A tryptophan lies among the helices of our target, a DUF721 domain-containing protein from a candidate division Zixibacteria bacterium, with leucines, glutamines and charged side chains nearby. The binder is a nanobody of 125 residues.

Target sequence: MAREPEKIGGLIAGYLDKLGFSSRLGKQEAVLHWSEIVGPRIAQETQAVRIDGDTLVVKVTQAAWRQQLSFLKGELLAKLDSKLEKGCIKDIRFI

Starting nanobody: QVQLVESGGGVVQTGDSLMLSCTVSGHILIPPDAGWFRQTPRKQREFVAAIDDSGTTTIYGNSVKGRFTVSRDNAKNMVYLRMNSLKPEDTAVYFCAVEFFGDDDLSRPEDYNYWGQGTQVTVSS

The predicted pose of the binder on its target:
């Protein structure tokens, strides 16, 4: 299992936070690690494609899956909060 | 809307076997992780067993390991708990619960989003 790159000390993290990049890096982990976050079964039907502001955009191949994932949006946001920096993703848009 | 209904509870004797069933309804396309928990009046809710969405991973509470088996049939949206070698200490209300988008630790009741009403199991000495 690949680990995160070893942290460069708190100085660099603090500098990125000052510029707002830390929040952007947390959001991008949702796109980069989508399949690990939601598991292979859901990843077969979905793809996290981009971040628009605080919203994660997720492509869903079938309408029935899109409808069901929309009903489960709260659970999915809670999962993202548990795997990412809390609150960095505030909404999910399914396309 | 996701709904869970447990069945199969009843009164049995020490040493008996019993199978509990949990029907997961609500037009489910996305199979959830599932867990069994139990509650007595004097104790906190105890983890019994869990099974992941594919049925590949199962985990058991220490008090039931080796005696209980959790399984599932995703085509029927059913989750099962086979309870062998029952003891009076197994007397409880048994709850089925499911979690969508679960993590690796299936034993935490606070992570489960939907719960059944429970079924009583009573084991006579």
């Amino acid at each position: 299992m690949a680990r995160e790159p070893e942290k460069i000390g708190g100085l660099i993290a603090g500098y990125l936070d000052k510029l707002g990049f830390s929040s952007r890096l947390g959001k991008q982990e949702a796109v980069l690690h989508w399949s690990e976050i939601v598991g292979p079964r859901i990843a077969q039907e979905t793809q996290a494609v981009r971040i628009d502001g605080d919203t994660l955009v997720v492509k869903v191949t079938q309408a029935a899956w899109r409808q069901q994932l929309s009903f489960l949006k709260g659970e999915l946001l809670a999962k993202l909060d548990s795997k990412l920096e809390k609150g960095c993703i505030k909404d999910i848009r399914f396309i | 809307q996701v709904q869970l209904v447990e069945s199969g509870g009843g009164v049995v004797q020490t040493g008996d076997s019993l199978m509990l069933s949990c029907t997961v309804s609500g037009h489910i396309l996305i199979p959830p992780d599932a867990g069994w928990f139990r509650q007595t009046p004097r104790k906190q809710r105890e983890f019994v067993a869990a099974i992941d969405d594919s049925g590949t991973t199962t985990i058991y509470g220490n008090s039931v390991k080796g005696r209980f088996t959790v399984s599932r049939d995703n085509a029927k949206n059913m989750v099962y708990l086979r309870m062998n070698s029952l003891k009076p200490e197994d007397t409880a209300v048994y709850f089925c619960a499911v979690e969508f988008f679960g993590d690796d630790d299936l034993s935490r009741p606070e992570d489960y989003n939907y719960w059944g009403q429970g079924t009583q199991v009573t084991v006579s000495s």

Every structure here is modelled, and every effect comes from comparing predicted interfaces rather than from measurement. Numbering is sequential along each chain and follows no antibody scheme.

At the start, the nanobody's first binding loop, CDR1, meets that tryptophan, W65, along with the target's R41, I42, A64, Q68 and L69. CDR3 lies against the target's I42, L69, L72, E75, L76 and K79. Each trial mutates the best nanobody so far, called the reference.

## Trial 1: Position 113

Compared with the reference, does N113G in CDR3 improve predicted binding?

Result: No, predicted binding is on a par. The asparagine rests against the target's E75, a contact glycine loses. The pose shifts, giving binder D53 a salt bridge to the target's R41 but bringing binder E99 near the like-charged E75. These changes may cancel, and the reference stays.

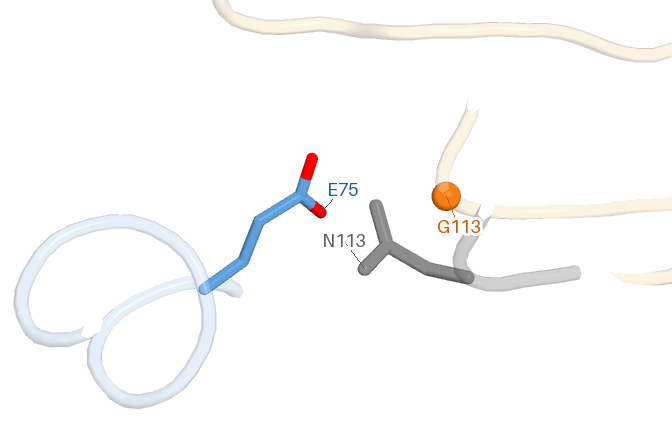
N113G beside the target's E75, with the old side chain in gray, the new in orange and target residues in blue. Only one of the repeated predictions is pictured each time, with dashes for its possible hydrogen bonds; the description keeps to bonds found in a majority of the models.

## Trial 2: Positions 29 and 30

Should the CDR1 pair L29W and I30S be avoided?

Result: Yes, predicted binding drops. In the reference, L29 touches the target's A64 and I30 nestles among its I42, W65, Q68 and L69. The variant cannot be placed reliably. Tryptophan may be too bulky, or serine too small and polar, but this trial cannot separate them.

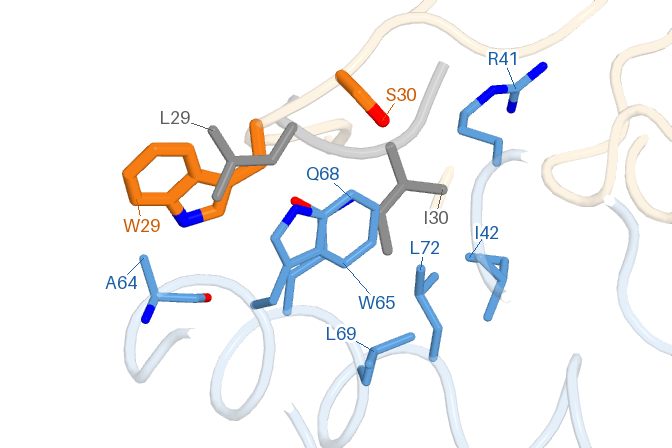
L29W and I30S near the target's A64, W65 and Q68.

## Trial 3: Positions 30 and 101

Is I30W with F101M beneficial, detrimental or neutral?

Result: Detrimental, by prediction. F101 in CDR3 spreads its ring across the target's I42, L69, L72, E75, L76 and K79. Methionine lacks that flat face, while tryptophan may crowd the space I30 fills. With the variant's position uncertain, either could be responsible.

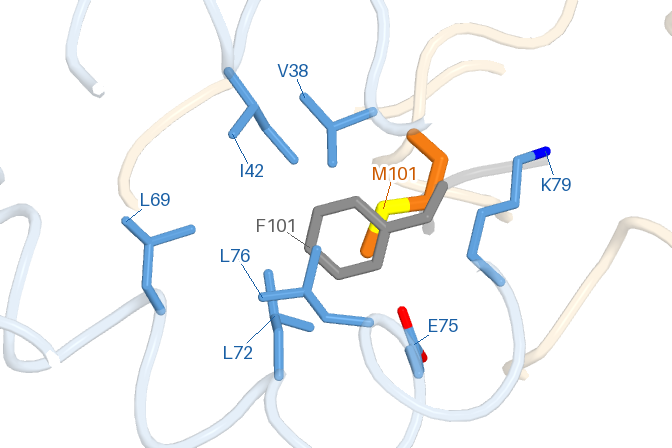
F101M among the target's I42, L72, L76 and K79.

## Trial 4: Positions 29 and 53

Does L29V, together with D53G in CDR2, strengthen predicted binding?

Result: Yes, it does. Valine keeps leucine's contact with the target's A64 and its backbone hydrogen bond to Q68, and position 53 only grazes the target's R41 before and after. The pose shifts, however: I30 leaves the target's I42, while R41 gains a backbone hydrogen bond from binder P31 and a salt bridge from binder D33. Neither mutation can take sole credit, and both enter the reference.

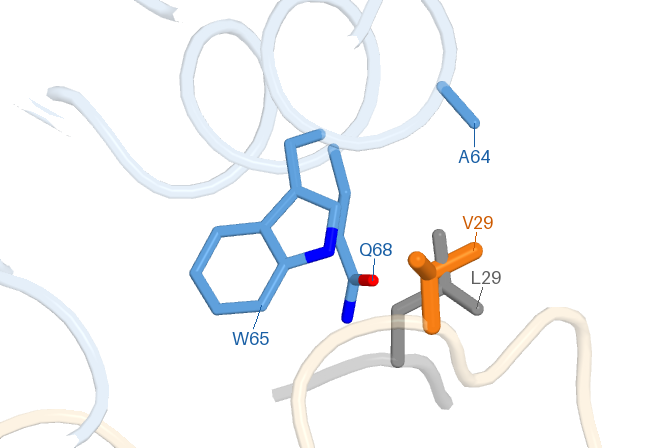
L29V beside the target's A64, W65 and Q68.

## Trial 5: Position 32

Does P32E in CDR1 improve on the reference's predicted binding?

Result: No, predicted binding declines sharply. Proline only brushes the target's R41, and although glutamate might pair with arginine, the variant finds no dependable placement. So faint a contact cannot explain the loss; perhaps proline's rigid ring shapes the loop.

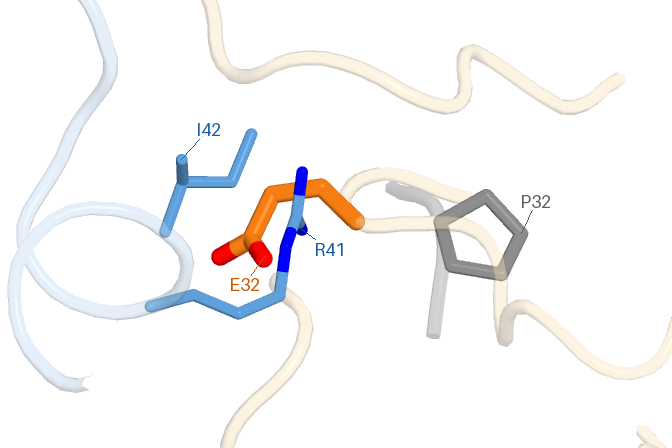
P32E, laid onto the earlier design's pose, near the target's R41 and I42.

## Trial 6: Position 33

Should D33V in CDR1 be avoided?

Result: Not necessarily; it is predicted to be neutral. Valine gives up the salt bridge to the target's R41 and makes no lasting contact, and binder P31 loses its hydrogen bond to R41. A new salt bridge between binder D104 and the target's K83 may compensate. The reference keeps D33.

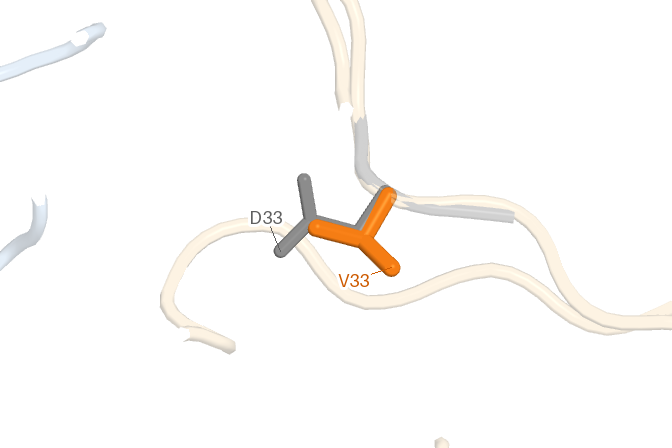
D33V, with the old binder laid onto the new pose and no target residue close enough to draw.

## Trial 7: Position 52

Which label fits D52E in CDR2: beneficial, detrimental or neutral?

Result: Neutral, in the model. Glutamate carries the same charge one carbon farther, but neither residue engages the target consistently. The reference stands.

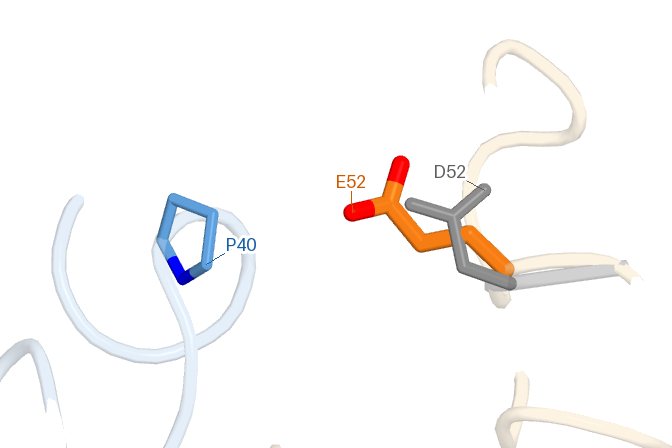
D52E with the target's P40.

## Trial 8: Position 100

Does F100V in CDR3 strengthen modelled binding?

Result: No, modelled binding gets weaker. F100 leans on the target's L72 and hydrogen bonds to R41 through its backbone. The valine variant has no trustworthy pose. A short, branched side chain probably cannot cover the surface that the ring does.

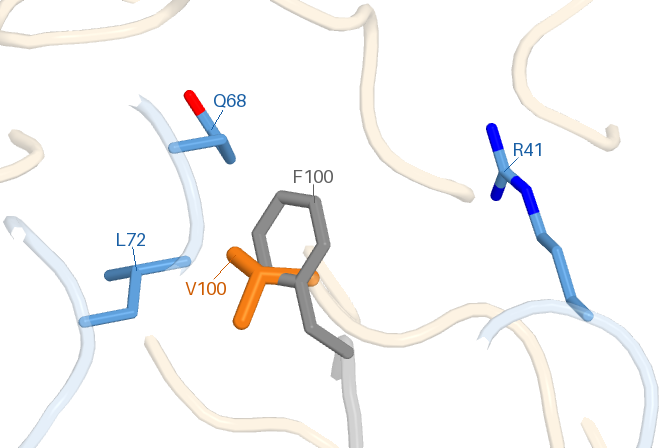
F100V near the target's R41, Q68 and L72.

## Trial 9: Positions 53 and 100

Against the reference, does G53D with F100L improve predicted binding?

Result: No, it falls steeply, and the model cannot settle on a pose. G53D restores the starting aspartate at the fringe of the target's R41, while leucine replaces the ring on its L72. Together with F100V, this suggests that being hydrophobic is not enough at position 100, though the aspartate may share the blame.

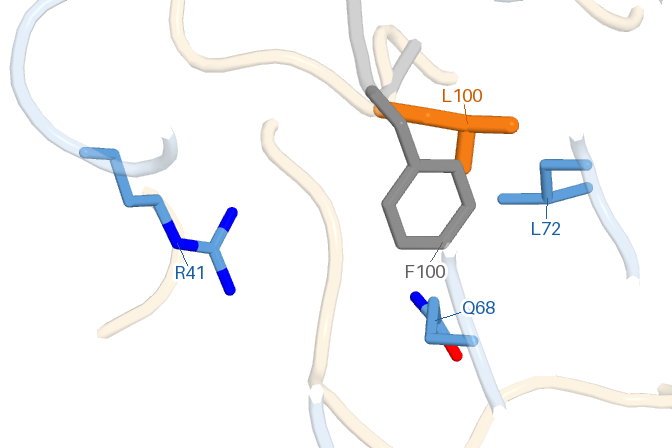
F100L near the target's R41, Q68 and L72.

## Trial 10: Position 33

Should D33P be avoided?

Result: No, it greatly boosts predicted binding and joins the reference. The salt bridge gives way to a proline ring resting against the target's R41. Binder V29 gains contacts with the target's Q67, Q68 and F71, although I30 and F101 leave its L69 and F101 loses its backbone bond to K79. Valine also removes the charge, without benefit, so the gain plausibly comes from proline restraining CDR1 in a suitable shape.

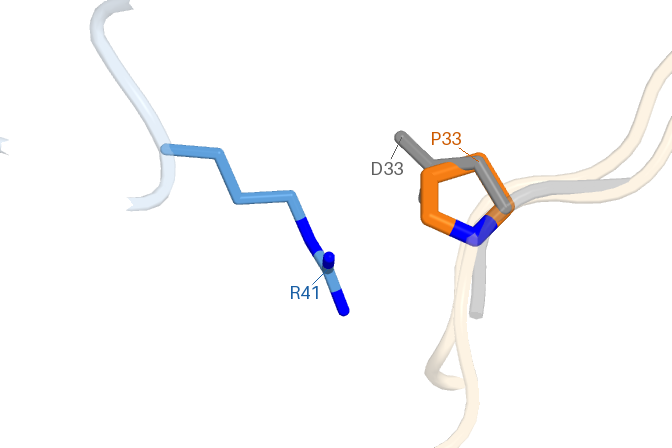
D33P beside the target's R41, with the old binder laid onto the new pose.

## Trial 11: Position 103

Would you call D103Q in CDR3 beneficial, detrimental or neutral?

Result: Detrimental, according to the prediction. Aspartate sits against the target's P40, whereas the longer glutamine merely skims E36, G39 and P40. The looser fit may explain the loss, as may removing a negative charge near the target's R41.

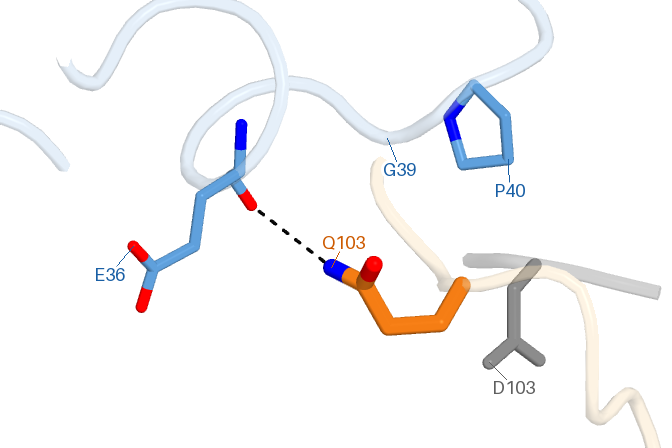
D103Q near the target's E36, G39 and P40.

## Trial 12: Position 100

Does F100Y strengthen predicted binding?

Result: Yes, and it is carried forward. Phenylalanine now touches the target's Q68 and L72. Tyrosine keeps both, reaches W65, and hydrogen bonds to Q68 and, through its backbone, to R41. A ring tipped with a hydroxyl appears to suit this spot, where hydrophobic surface meets a polar amide.

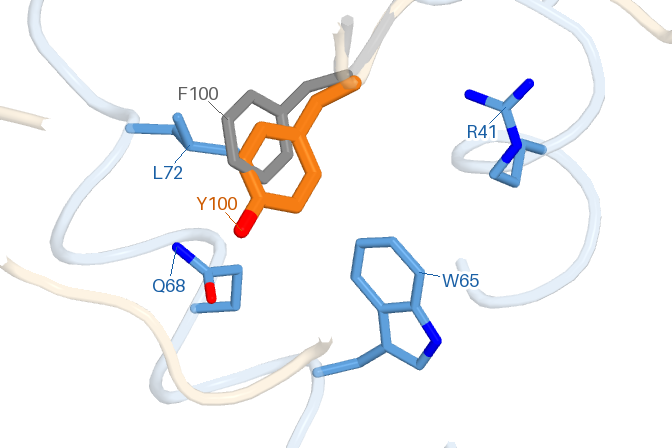
F100Y among the target's R41, W65, Q68 and L72.

## Trial 13: Position 29

Is predicted binding better with V29A than with the reference?

Result: No, it is about level. Alanine loses the target's A64 and F71 but keeps Q67, Q68 and the backbone hydrogen bond to Q68. Those retained contacts seem to suffice with a small side chain. V29 stays.

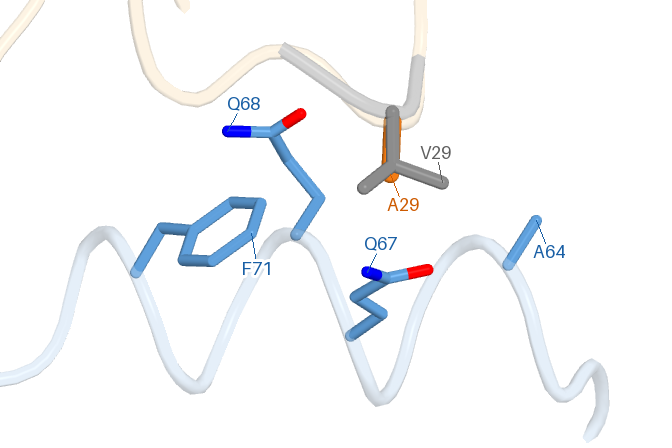
V29A beside the target's A64, Q67, Q68 and F71.

## Trial 14: Positions 30 and 102

Should I30L with G102S be avoided?

Result: Yes, predicted binding drops heavily. Leucine keeps the target's A64, W65 and the backbone bond to Q68, but no longer fits against Q68. In CDR3, serine loses glycine's light touch on the target's P40 and R41. R41 also loses its salt bridge with binder E99 and its backbone bond with binder D103. Altered branching or a distorted CDR3 could each be the cause.

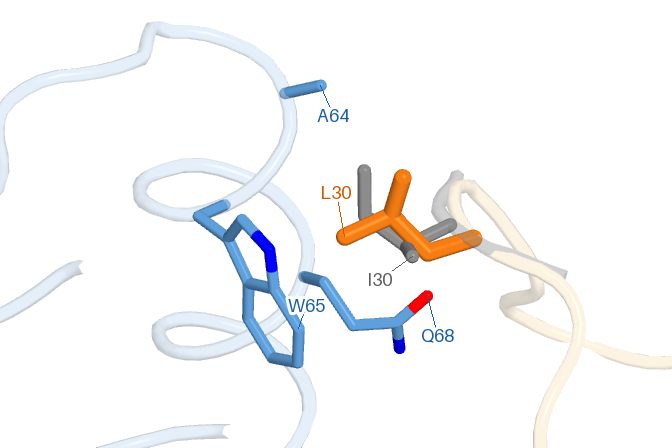
I30L beside the target's A64, W65 and Q68.

## Trial 15: Position 53

Which describes G53P: beneficial, detrimental or neutral?

Result: Neutral, as computed. Neither residue holds a contact with the target, and a backbone hydrogen bond to its R41 simply passes from binder Y100 to G102. The reference keeps glycine.

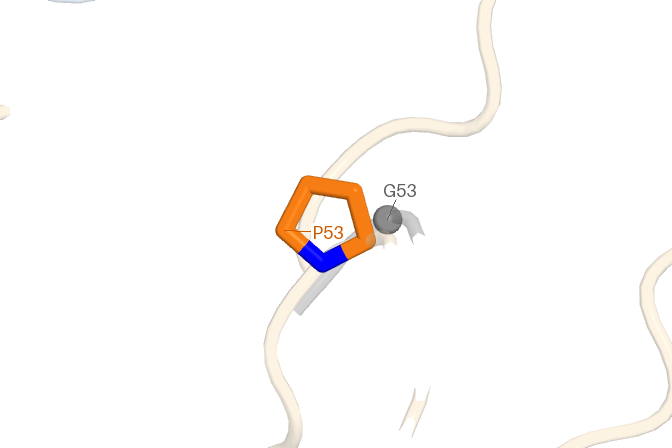
G53P, with no target residue close enough to draw.

## Trial 16: Position 108

Does R108N in CDR3 strengthen predicted binding?

Result: No, it stays about the same. Neither side chain has a regular partner on the target, which probably explains why the positive charge is dispensable. The reference is unchanged.

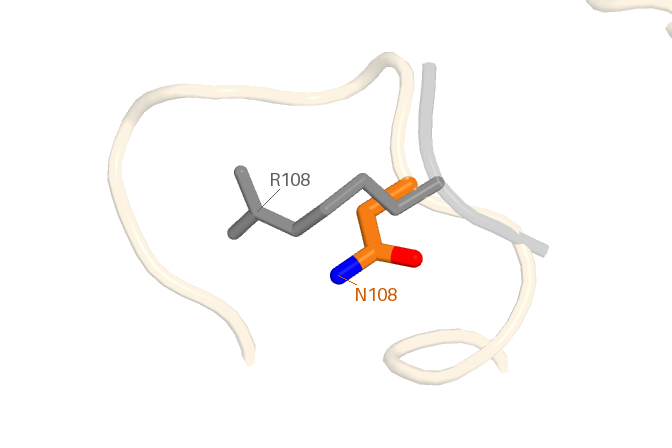
R108N, with no target residue near enough to show.

## Trial 17: Position 27

Does H27N in CDR1 bring better predicted binding than the reference?

Result: No, the two are comparable. Asparagine, like histidine, touches the target's F71 and hydrogen bonds to Q68 through its backbone, so the ring seems unnecessary. H27 remains.

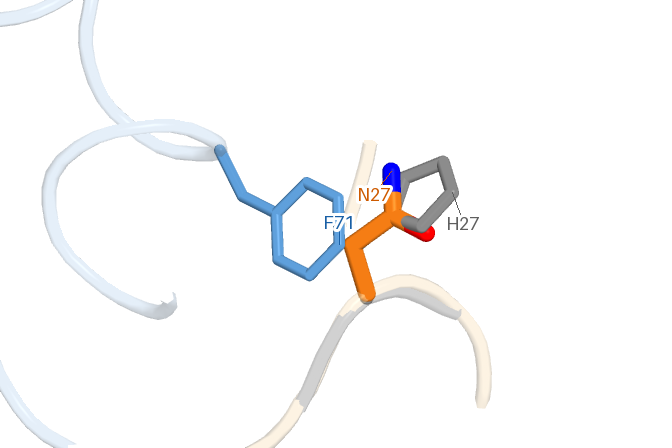
H27N beside the target's F71.

## Trial 18: Position 30

Should I30F be avoided?

Result: Yes, predicted binding falls by a wide margin. Isoleucine fits against the target's A64, W65 and Q68, while the phenylalanine variant cannot be positioned with confidence. This mutation comes alone, so position 30 itself is sensitive. Given the losses in variants carrying serine, tryptophan or leucine, the likely requirement is isoleucine's particular shape.

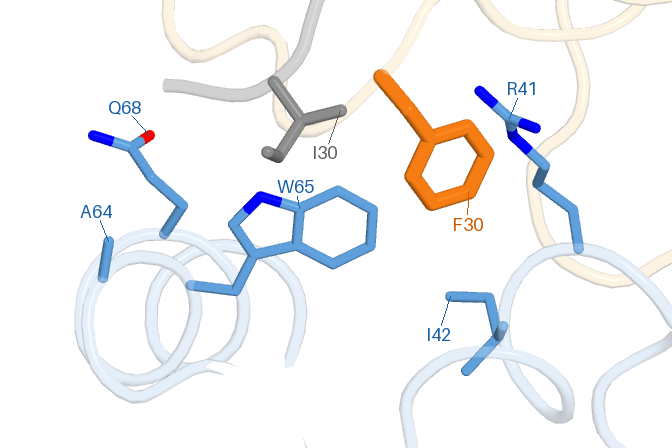
I30F near the target's A64, W65 and Q68.

## Trial 19: Positions 33 and 100

Is P33N with Y100K beneficial, detrimental or neutral?

Result: Strongly detrimental in the prediction, with no reliable pose. Asparagine removes the rigid ring beside the target's R41. Lysine replaces the aromatic contact with the target's W65, Q68 and L72 and brings a positive charge near R41. Either change could account for the loss.

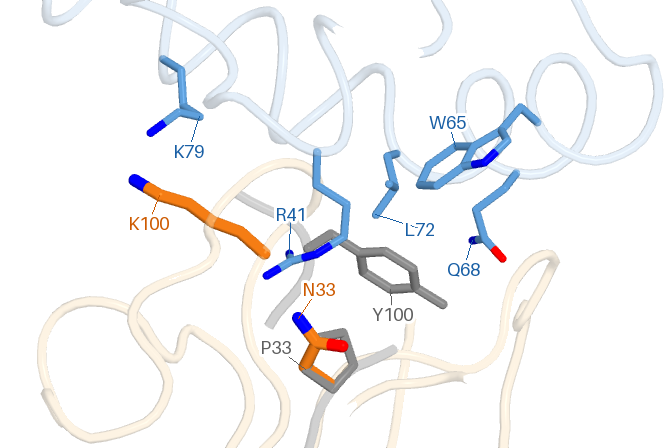
Y100K and P33N, laid onto the earlier design's pose, near the target's R41, W65, Q68 and L72.

## What the target wants

The best design is the reference from trial 12, carrying L29V, D33P, D53G and F100Y. It is predicted to bind far better than the start, with moderate confidence in the modelled interface.

Final nanobody: QVQLVESGGGVVQTGDSLMLSCTVSGHIVIPPPAGWFRQTPRKQREFVAAIDGSGTTTIYGNSVKGRFTVSRDNAKNMVYLRMNSLKPEDTAVYFCAVEYFGDDDLSRPEDYNYWGQGTQVTVSS

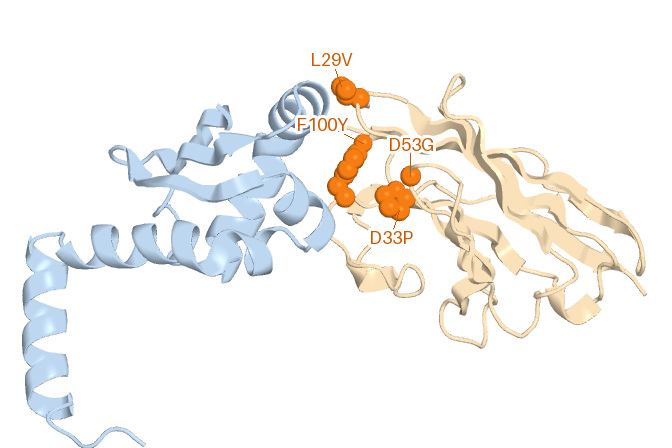
The final complex, with the target in pale blue, the binder in pale orange and side chains that differ from the start as orange spheres.

In CDR1, the predictions favor a small side chain at 29 and isoleucine at 30, set against the target's A64, W65 and Q68, with backbone hydrogen bonds to Q68 from positions 27, 29 and 30. Near the target's R41, they favor prolines at 32 and 33 over acidic residues.

In CDR3, they favor an aromatic ring at 100, preferably tyrosine, spanning the target's W65, Q68 and L72. F101 covers the hydrophobic patch of I42, L72 and L76, though it is never changed alone. Binder E99 pairs with the target's R41, D103 rests against its P40, and N113 and Y114 hydrogen bond to its E75.

Positions 27, 52, 53, 108 and 113 tolerate the single substitutions tried. The predictions argue against replacing I30, losing the ring at 100, giving up either proline or exchanging D103 for glutamine.